Researcher: The target is a UspA domain protein from Actinomycetota: MSIVLGYDESPGAQRALAQAVDIARLLGETLVVVYADEPPSRMGEEFTAHTEALAERGRHALSDATAIAQAAGVSVKVELVSERPAQALLDVADRCDARLIVVGTYGESPLRSAILGSTPHKLLHWSSRPVLCVPPPAQEPG

The starting nanobody is: EVQLVESGGGLVQAGGSLRLSCVASGITVRYSMLAWYRQPPGNERDWVATIIDRYKYYADSVKGRFTVSRDNAKNTLYLQMNSLEPEDTATYYCWDFGNRIWGQGTLVTVSS

In silico complex, binder last:
Amino acid sequence: MSIVLGYDESPGAQRALAQAVDIARLLGETLVVVYADEPPSRMGEEFTAHTEALAERGRHALSDATAIAQAAGVSVKVELVSERPAQALLDVADRCDARLIVVGTYGESPLRSAILGSTPHKLLHWSSRPVLCVPPPAQEPG
Amino acid sequence: EVQLVESGGGLVQAGGSLRLSCVASGITVRYSMLAWYRQPPGNERDWVATIIDRYKYYADSVKGRFTVSRDNAKNTLYLQMNSLEPEDTATYYCWDFGNRIWGQGTLVTVSS
Repeated sequence: MSIVLGYDESPGAQRALAQAVDIARLLGETLVVVYADEPPSRMGEEFTAHTEALAERGRHALSDATAIAQAAGVSVKVELVSERPAQALLDVADRCDARLIVVGTYGESPLRSAILGSTPHKLLHWSSRPVLCVPPPAQEPG
Repeated sequence: EVQLVESGGGLVQAGGSLRLSCVASGITVRYSMLAWYRQPPGNERDWVATIIDRYKYYADSVKGRFTVSRDNAKNTLYLQMNSLEPEDTATYYCWDFGNRIWGQGTLVTVSS
């Protein structure tokens, strides 16, 4: 079985990465890191430029996550998916028979950390697997 | 404007110690995912250590010898380097994953 993580560069997702690595280490399971973003609906140069920029950001983010997982002694696989994040996570979780899907709760302002973002909200309604939502860092004065 | 400024590099004998500093502006070090990288002469940048929240991660080559930490009051990231080896000779950079910004680097030379 595997631990599936939805990852991007947001503070919440960064904390989710650390938590998912720790869980995968404790259980001796493979971590599958998924970077997903929906492509624009239109084709052409704008679509191509967006797709290339997404691939570059995704490769860097997944490389960073891989280094961290490997340093913790965790077996890691990465997936860059041009798809809606919730759907990408569900599909990957089904393919690898995931024990758990890990996500950040919200990618926006920490002042809204109590409000679920669209990805964890959709996973709670659609997933047949446990979902761990990791909150963003606590806010403190500088 | 996000800026990272490294300091503390220099020449040190093998077996010695150094502490590198990375002073940040435009971000809050306490809440940031930050790393140290190094670039040996004529080579690509290699990952050294990452700090996020309470978690610290290290490359195998430095595990047990290097410690990453931070001082929130000074908004500064540190790398404590002990038991230095000639293979640790490199320019050391701090990195902010959130904004994808490098510092200018600080040179560490370890002589045998």

Modeller: All structures and binding changes here are computed predictions for each variant, not measurements.

Researcher: The first trial changes the binder's D to G at position 53 and R to I at position 100. Gain, loss or no change?

Modeller: A predicted loss, so the starting design remains the incumbent. D53 in CDR2 forms a salt bridge with target R15, and R100 in CDR3 hydrogen-bonds to target H60. Neither replacement can make those bonds, but the variant's pose is too uncertain to divide the blame.

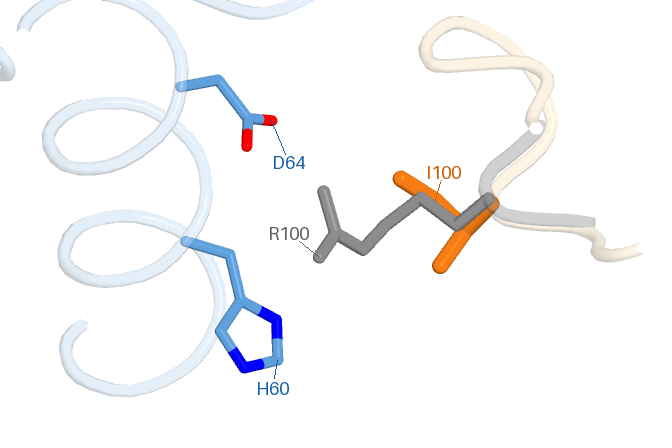
R to I at position 100 near target H60 and D64, with the old side chain gray, the new orange and target residues blue. Throughout, dashed lines are the polar contacts of just the one model drawn; a bond that most other predictions lack is treated as absent in the text.

Researcher: Do Y to D at position 31 and Y to V at position 57 reduce affinity?

Modeller: Yes, predicted affinity decreases. Y31 in CDR1 rests on target P137, and Y57 in CDR2 covers target I68 and A72. The variant cannot be placed reliably, perhaps because both rings supply nonpolar packing.

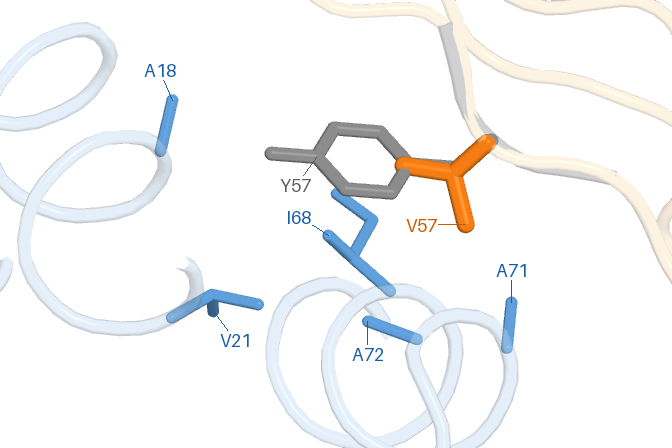
Y to V at position 57, with target A18, V21, I68, A71 and A72.

Researcher: Is the variant with S to Y at position 32 and I to V at position 52 predicted to bind better?

Modeller: Yes, far better, and it becomes the incumbent. In CDR1, S32 has no consistent partner, whereas Y32 reaches target P11. In CDR2, I52 touches target Q14, while V52 meets R15. Binder M33 also gains target L17, and binder R30 loses its salt bridge to target E140. A ring against proline plausibly helps, though either mutation could contribute.

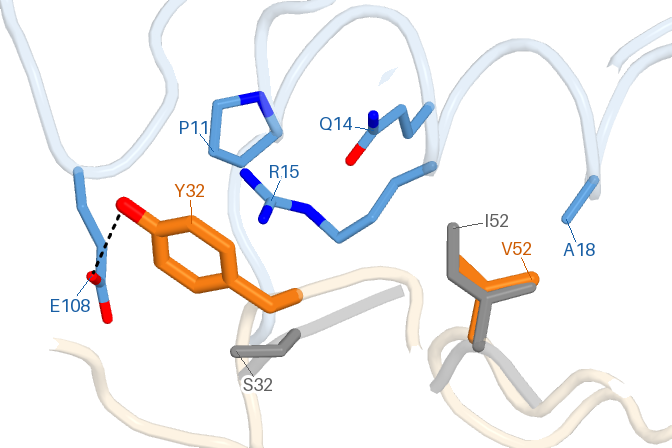
S to Y at position 32 and I to V at position 52, with target P11, Q14 and R15.

Researcher: Gain, loss or no change from Y to M at position 31 and V to T at position 52?

Modeller: A large predicted loss. The incumbent's Y31 lies against target E108 and P137, with a backbone hydrogen bond to R15, which binder V52 also touches. No dependable pose emerges. Losing the ring or replacing a valine methyl with a hydroxyl may spoil that packing.

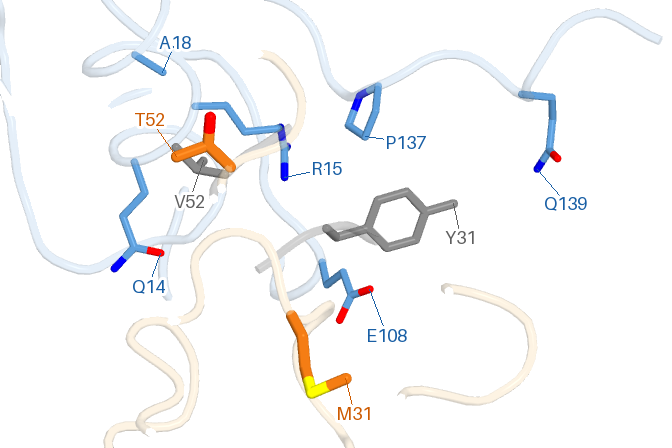
Y to M at position 31 and V to T at position 52, with target R15, E108 and P137.

Researcher: Do T to M at position 50 and Y to I at position 57 weaken binding?

Modeller: Yes, modelled affinity falls sharply. Both CDR2 residues leave target I68 as the binder adopts a different pose, with M50 against target A49, H50 and A53, and I57 against target A49, E52 and A53. The new shapes may fit the original patch poorly.

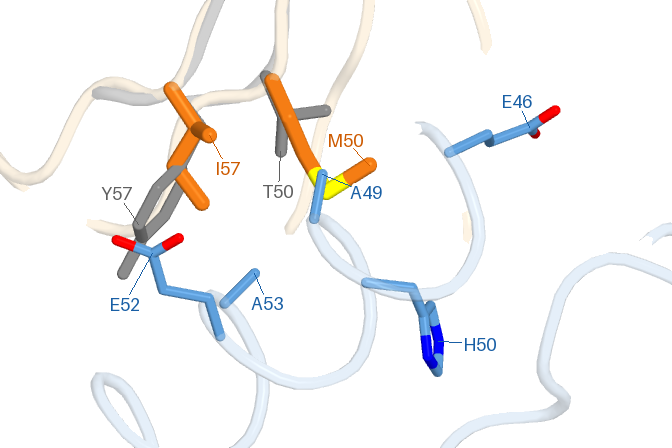
T to M at position 50 and Y to I at position 57, with target A49, H50, E52 and A53.

Researcher: Do K to T at position 56 and F to Y at position 97 make a better binder?

Modeller: Yes, predicted better, and both carry forward. Position 56 in CDR2 has no lasting contact either way, and both rings at 97 in CDR3 lean on target D64. A hydroxyl may suit that acidic neighbour, but the contacts don't explain the gain.

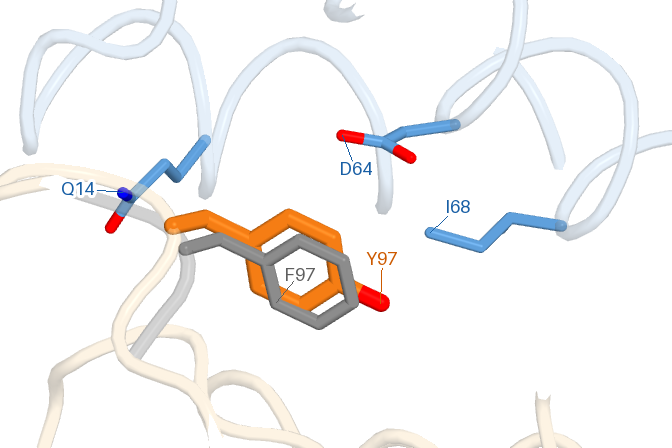
F to Y at position 97, with target Q14, D64 and I68.

Researcher: Gain, loss or no change from R to K at position 30 and V to T at position 52?

Modeller: A large computed loss, with no trustworthy placement. R30 in CDR1 has no stable partner in this incumbent, while V52 sits against target Q14 and R15. Threonine at 52 has now accompanied two steep drops, suggesting a need for a nonpolar side chain, though neither trial isolates it.

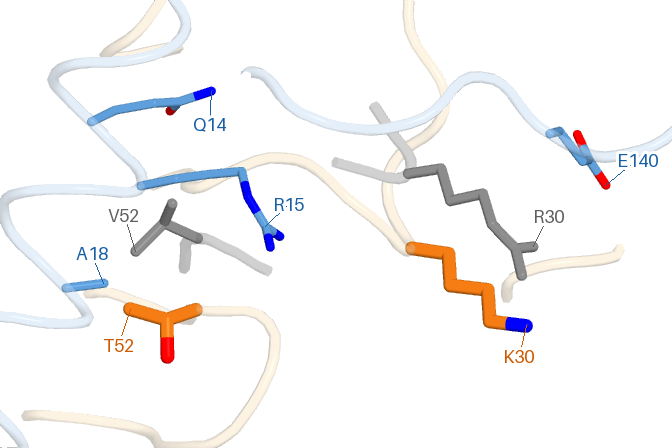
R to K at position 30 and V to T at position 52, with target Q14, R15 and E140.

Researcher: Do Y to F at position 55 and Y to A at position 57 reduce affinity?

Modeller: Yes, predicted affinity drops greatly, and the pose is unresolved. Y55 in CDR2 touches target A18 and D22 and hydrogen-bonds to Q19. Phenylalanine lacks its hydroxyl, and alanine at 57 is probably too small to cover target I68 and A72.

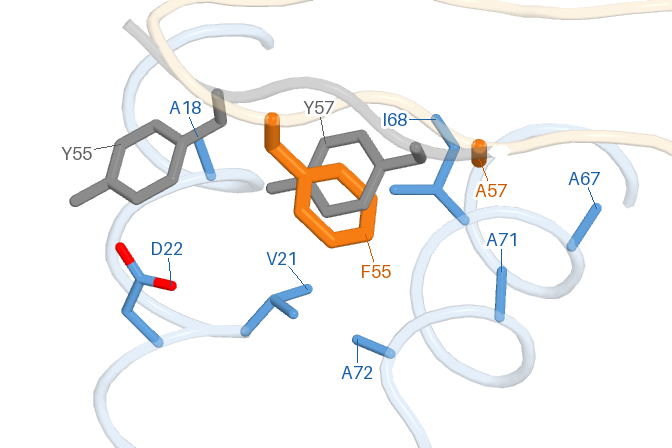
Y to F at position 55 and Y to A at position 57, with target A18, D22, I68 and A72.

Researcher: Is binding better with Y to D at position 55 and Y to M at position 57?

Modeller: No, predicted far worse, without a credible pose. Aspartate would bring negative charge near target D22, and flexible methionine may be a poor substitute for a flat ring over target I68 and A72.

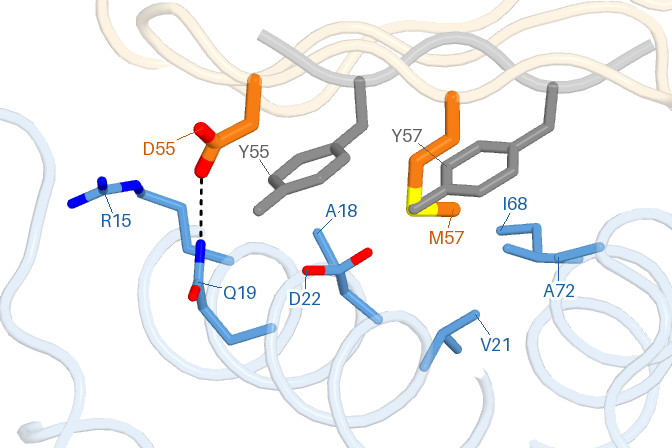
Y to D at position 55 and Y to M at position 57, with target Q19, D22, I68 and A72.

Researcher: Gain, loss or no change from G to S at position 98?

Modeller: A predicted gain, giving a new incumbent. G98 in CDR3 only grazes target E9 and Q14. Serine hydrogen-bonds to the backbone of E9 and touches target P11, probably anchoring the loop. Elsewhere, binder Y31 and R54 gain hydrogen bonds to target R15 and Q19 respectively, while losses include the salt bridge from binder D53 to R15.

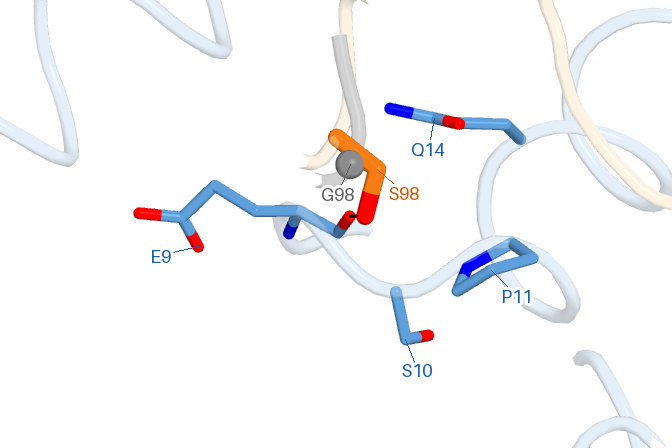
G to S at position 98, with target E9, S10, P11 and Q14.

Researcher: Does Y to D at position 57 reduce affinity?

Modeller: Yes, expected affinity falls steeply, and the binder's placement becomes uncertain. This lone mutation trades the ring over target I68 and A72 for a short, charged group, which is probably costly to bury against nonpolar side chains.

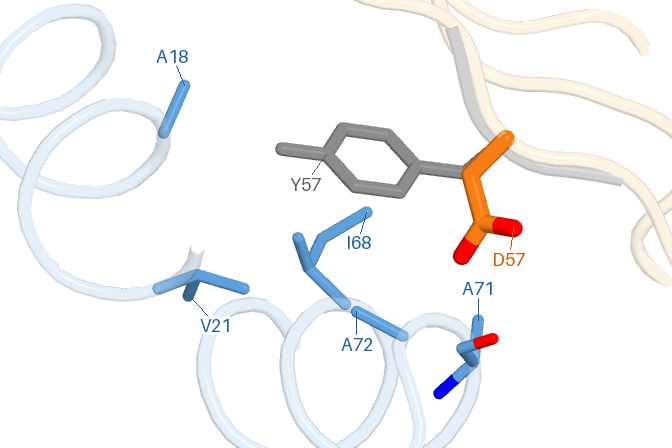
Y to D at position 57, with target A18, V21, I68, A71 and A72.

Researcher: Is the variant with R to M at position 30 and M to Q at position 33 the better binder?

Modeller: No, predicted far worse, with no settled pose. The incumbent's R30 now forms a salt bridge with target E140 and a hydrogen bond to the backbone of A138, while its M33 lies against target Q14 and L17. Losing the charge, adding polarity beside leucine, or both could be responsible.

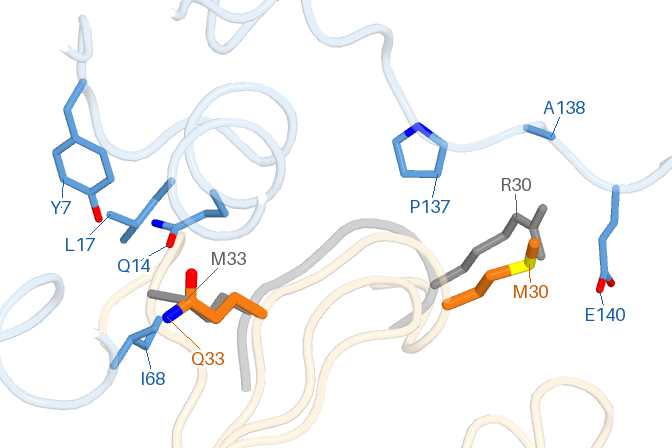
R to M at position 30 and M to Q at position 33, with target Q14, L17, A138 and E140.

Researcher: Gain, loss or no change from Y to F at both positions 55 and 57?

Modeller: Essentially no predicted change, so the incumbent stays. F55 loses the hydrogen bond to target Q19 but still touches A18, Q19 and D22. F57 keeps target I68 and A72 and adds A18. The rings appear to matter more than their hydroxyls.

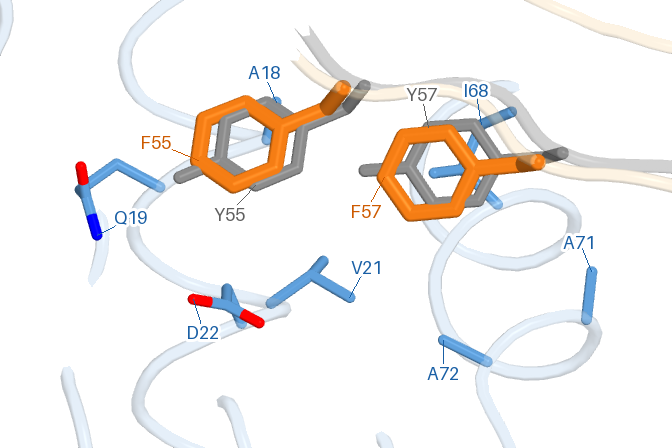
Y to F at positions 55 and 57, with target A18, Q19, D22, I68 and A72.

Researcher: Do Y to I at position 32 and Y to F at position 55 weaken binding?

Modeller: Yes, modelled affinity decreases. Y32 presses against target P11 and E108, whereas I32 only brushes P11 and Q14. F55 again keeps its packing without the hydrogen bond, and binder R30, Y31 and R54 lose hydrogen bonds too. Since the previous trial tolerates F55, position 32 is the likelier cause.

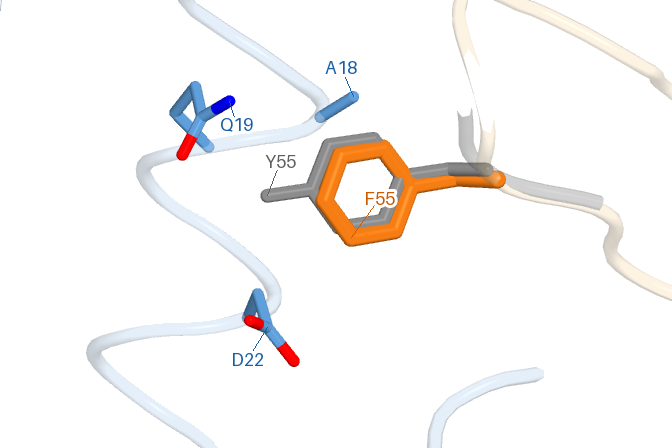
Y to F at position 55, with target A18, Q19 and D22.

Researcher: Does Y to W at position 57 give a better binder?

Modeller: No, predicted comparable, and tyrosine stays. Tryptophan still covers target I68 and A72 and reaches A18, while binder Y55 loses its packing against target Q19. The patch seems to accept a larger ring without rewarding it.

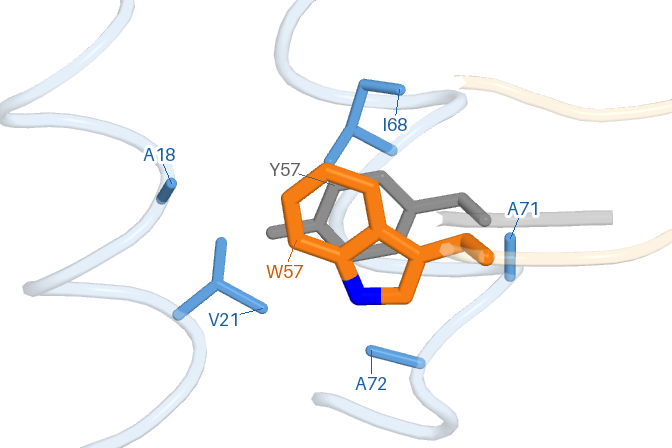
Y to W at position 57, with target A18, I68 and A72.

Researcher: Gain, loss or no change from Y to H at position 32 and M to T at position 33?

Modeller: A large predicted loss, leaving the pose in doubt. Y32 contacts target P11 and E108, and M33 contacts target Q14 and L17. Smaller, more polar replacements may fail to fill that space.

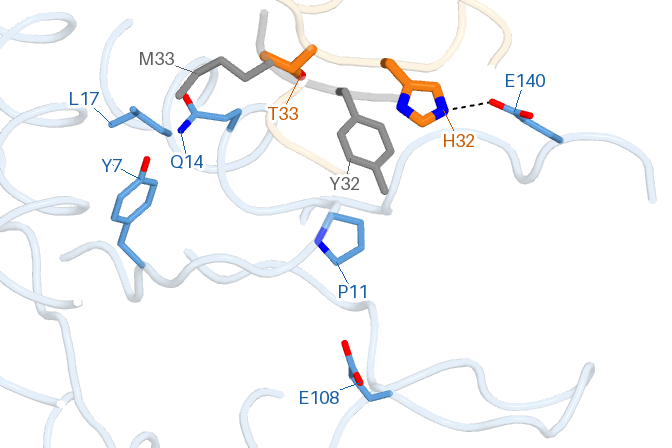
Y to H at position 32 and M to T at position 33, with target P11, Q14, L17 and E108.

Researcher: Do T to N at position 28 and S to G at position 98 reduce affinity?

Modeller: Yes, predicted affinity decreases. Neither residue at 28 in CDR1 consistently touches the target. Glycine at 98 gives up the hydrogen bond to the backbone of target E9 and the packing against P11. That reverses an earlier gain and probably explains the drop.

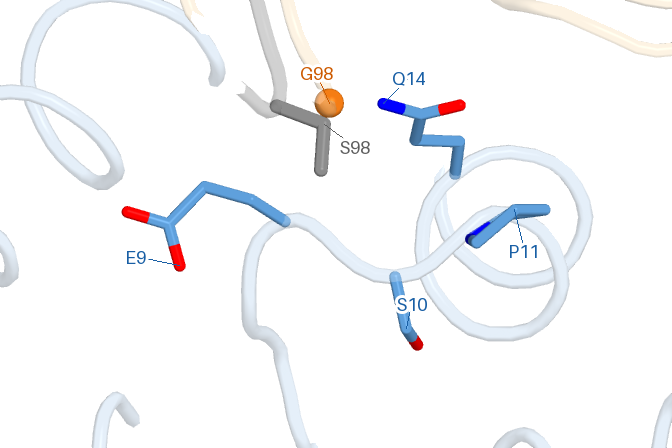
S to G at position 98, with target E9, S10, P11 and Q14.

Researcher: Which design is best overall?

Modeller: The incumbent carrying Y32, V52, T56, Y97 and S98, predicted to bind far better than the start: EVQLVESGGGLVQAGGSLRLSCVASGITVRYYMLAWYRQPPGNERDWVATIVDRYTYYADSVKGRFTVSRDNAKNTLYLQMNSLEPEDTATYYCWDYSNRIWGQGTLVTVSS

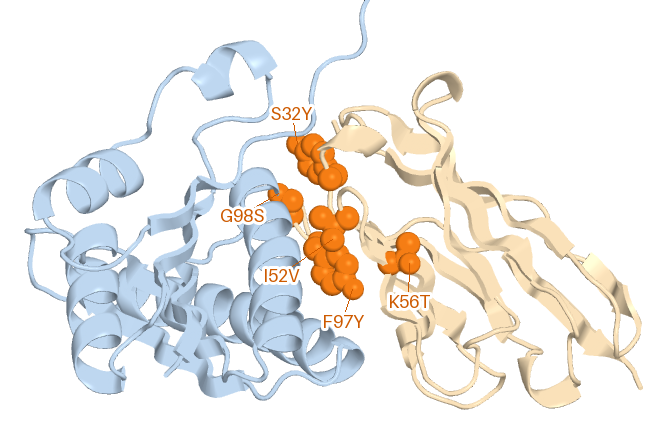
The final complex, with the target pale blue, the binder pale orange and side chains that differ from the start as orange spheres.

Researcher: What does this target want from a binder?

Modeller: The predictions most clearly favor an aromatic ring at binder position 57, over target I68 and A72, and serine at 98, bonding to the backbone of target E9. Paired mutations also point to tyrosine at 32 against target P11, a ring at 55 against target A18 and D22, nonpolar valine at 52 beside target R15, and methionine at 33 against target L17. Around these, the best model places binder R30 and Y31 on the target's C-terminal tail, and binder Y97 and R100 by target D64.

The predictions argue against aspartate at 57 and, less certainly because other mutations accompany them, against other nonaromatic residues there, threonine at 52, aspartate at 55, smaller residues at 32 and polar ones at 33.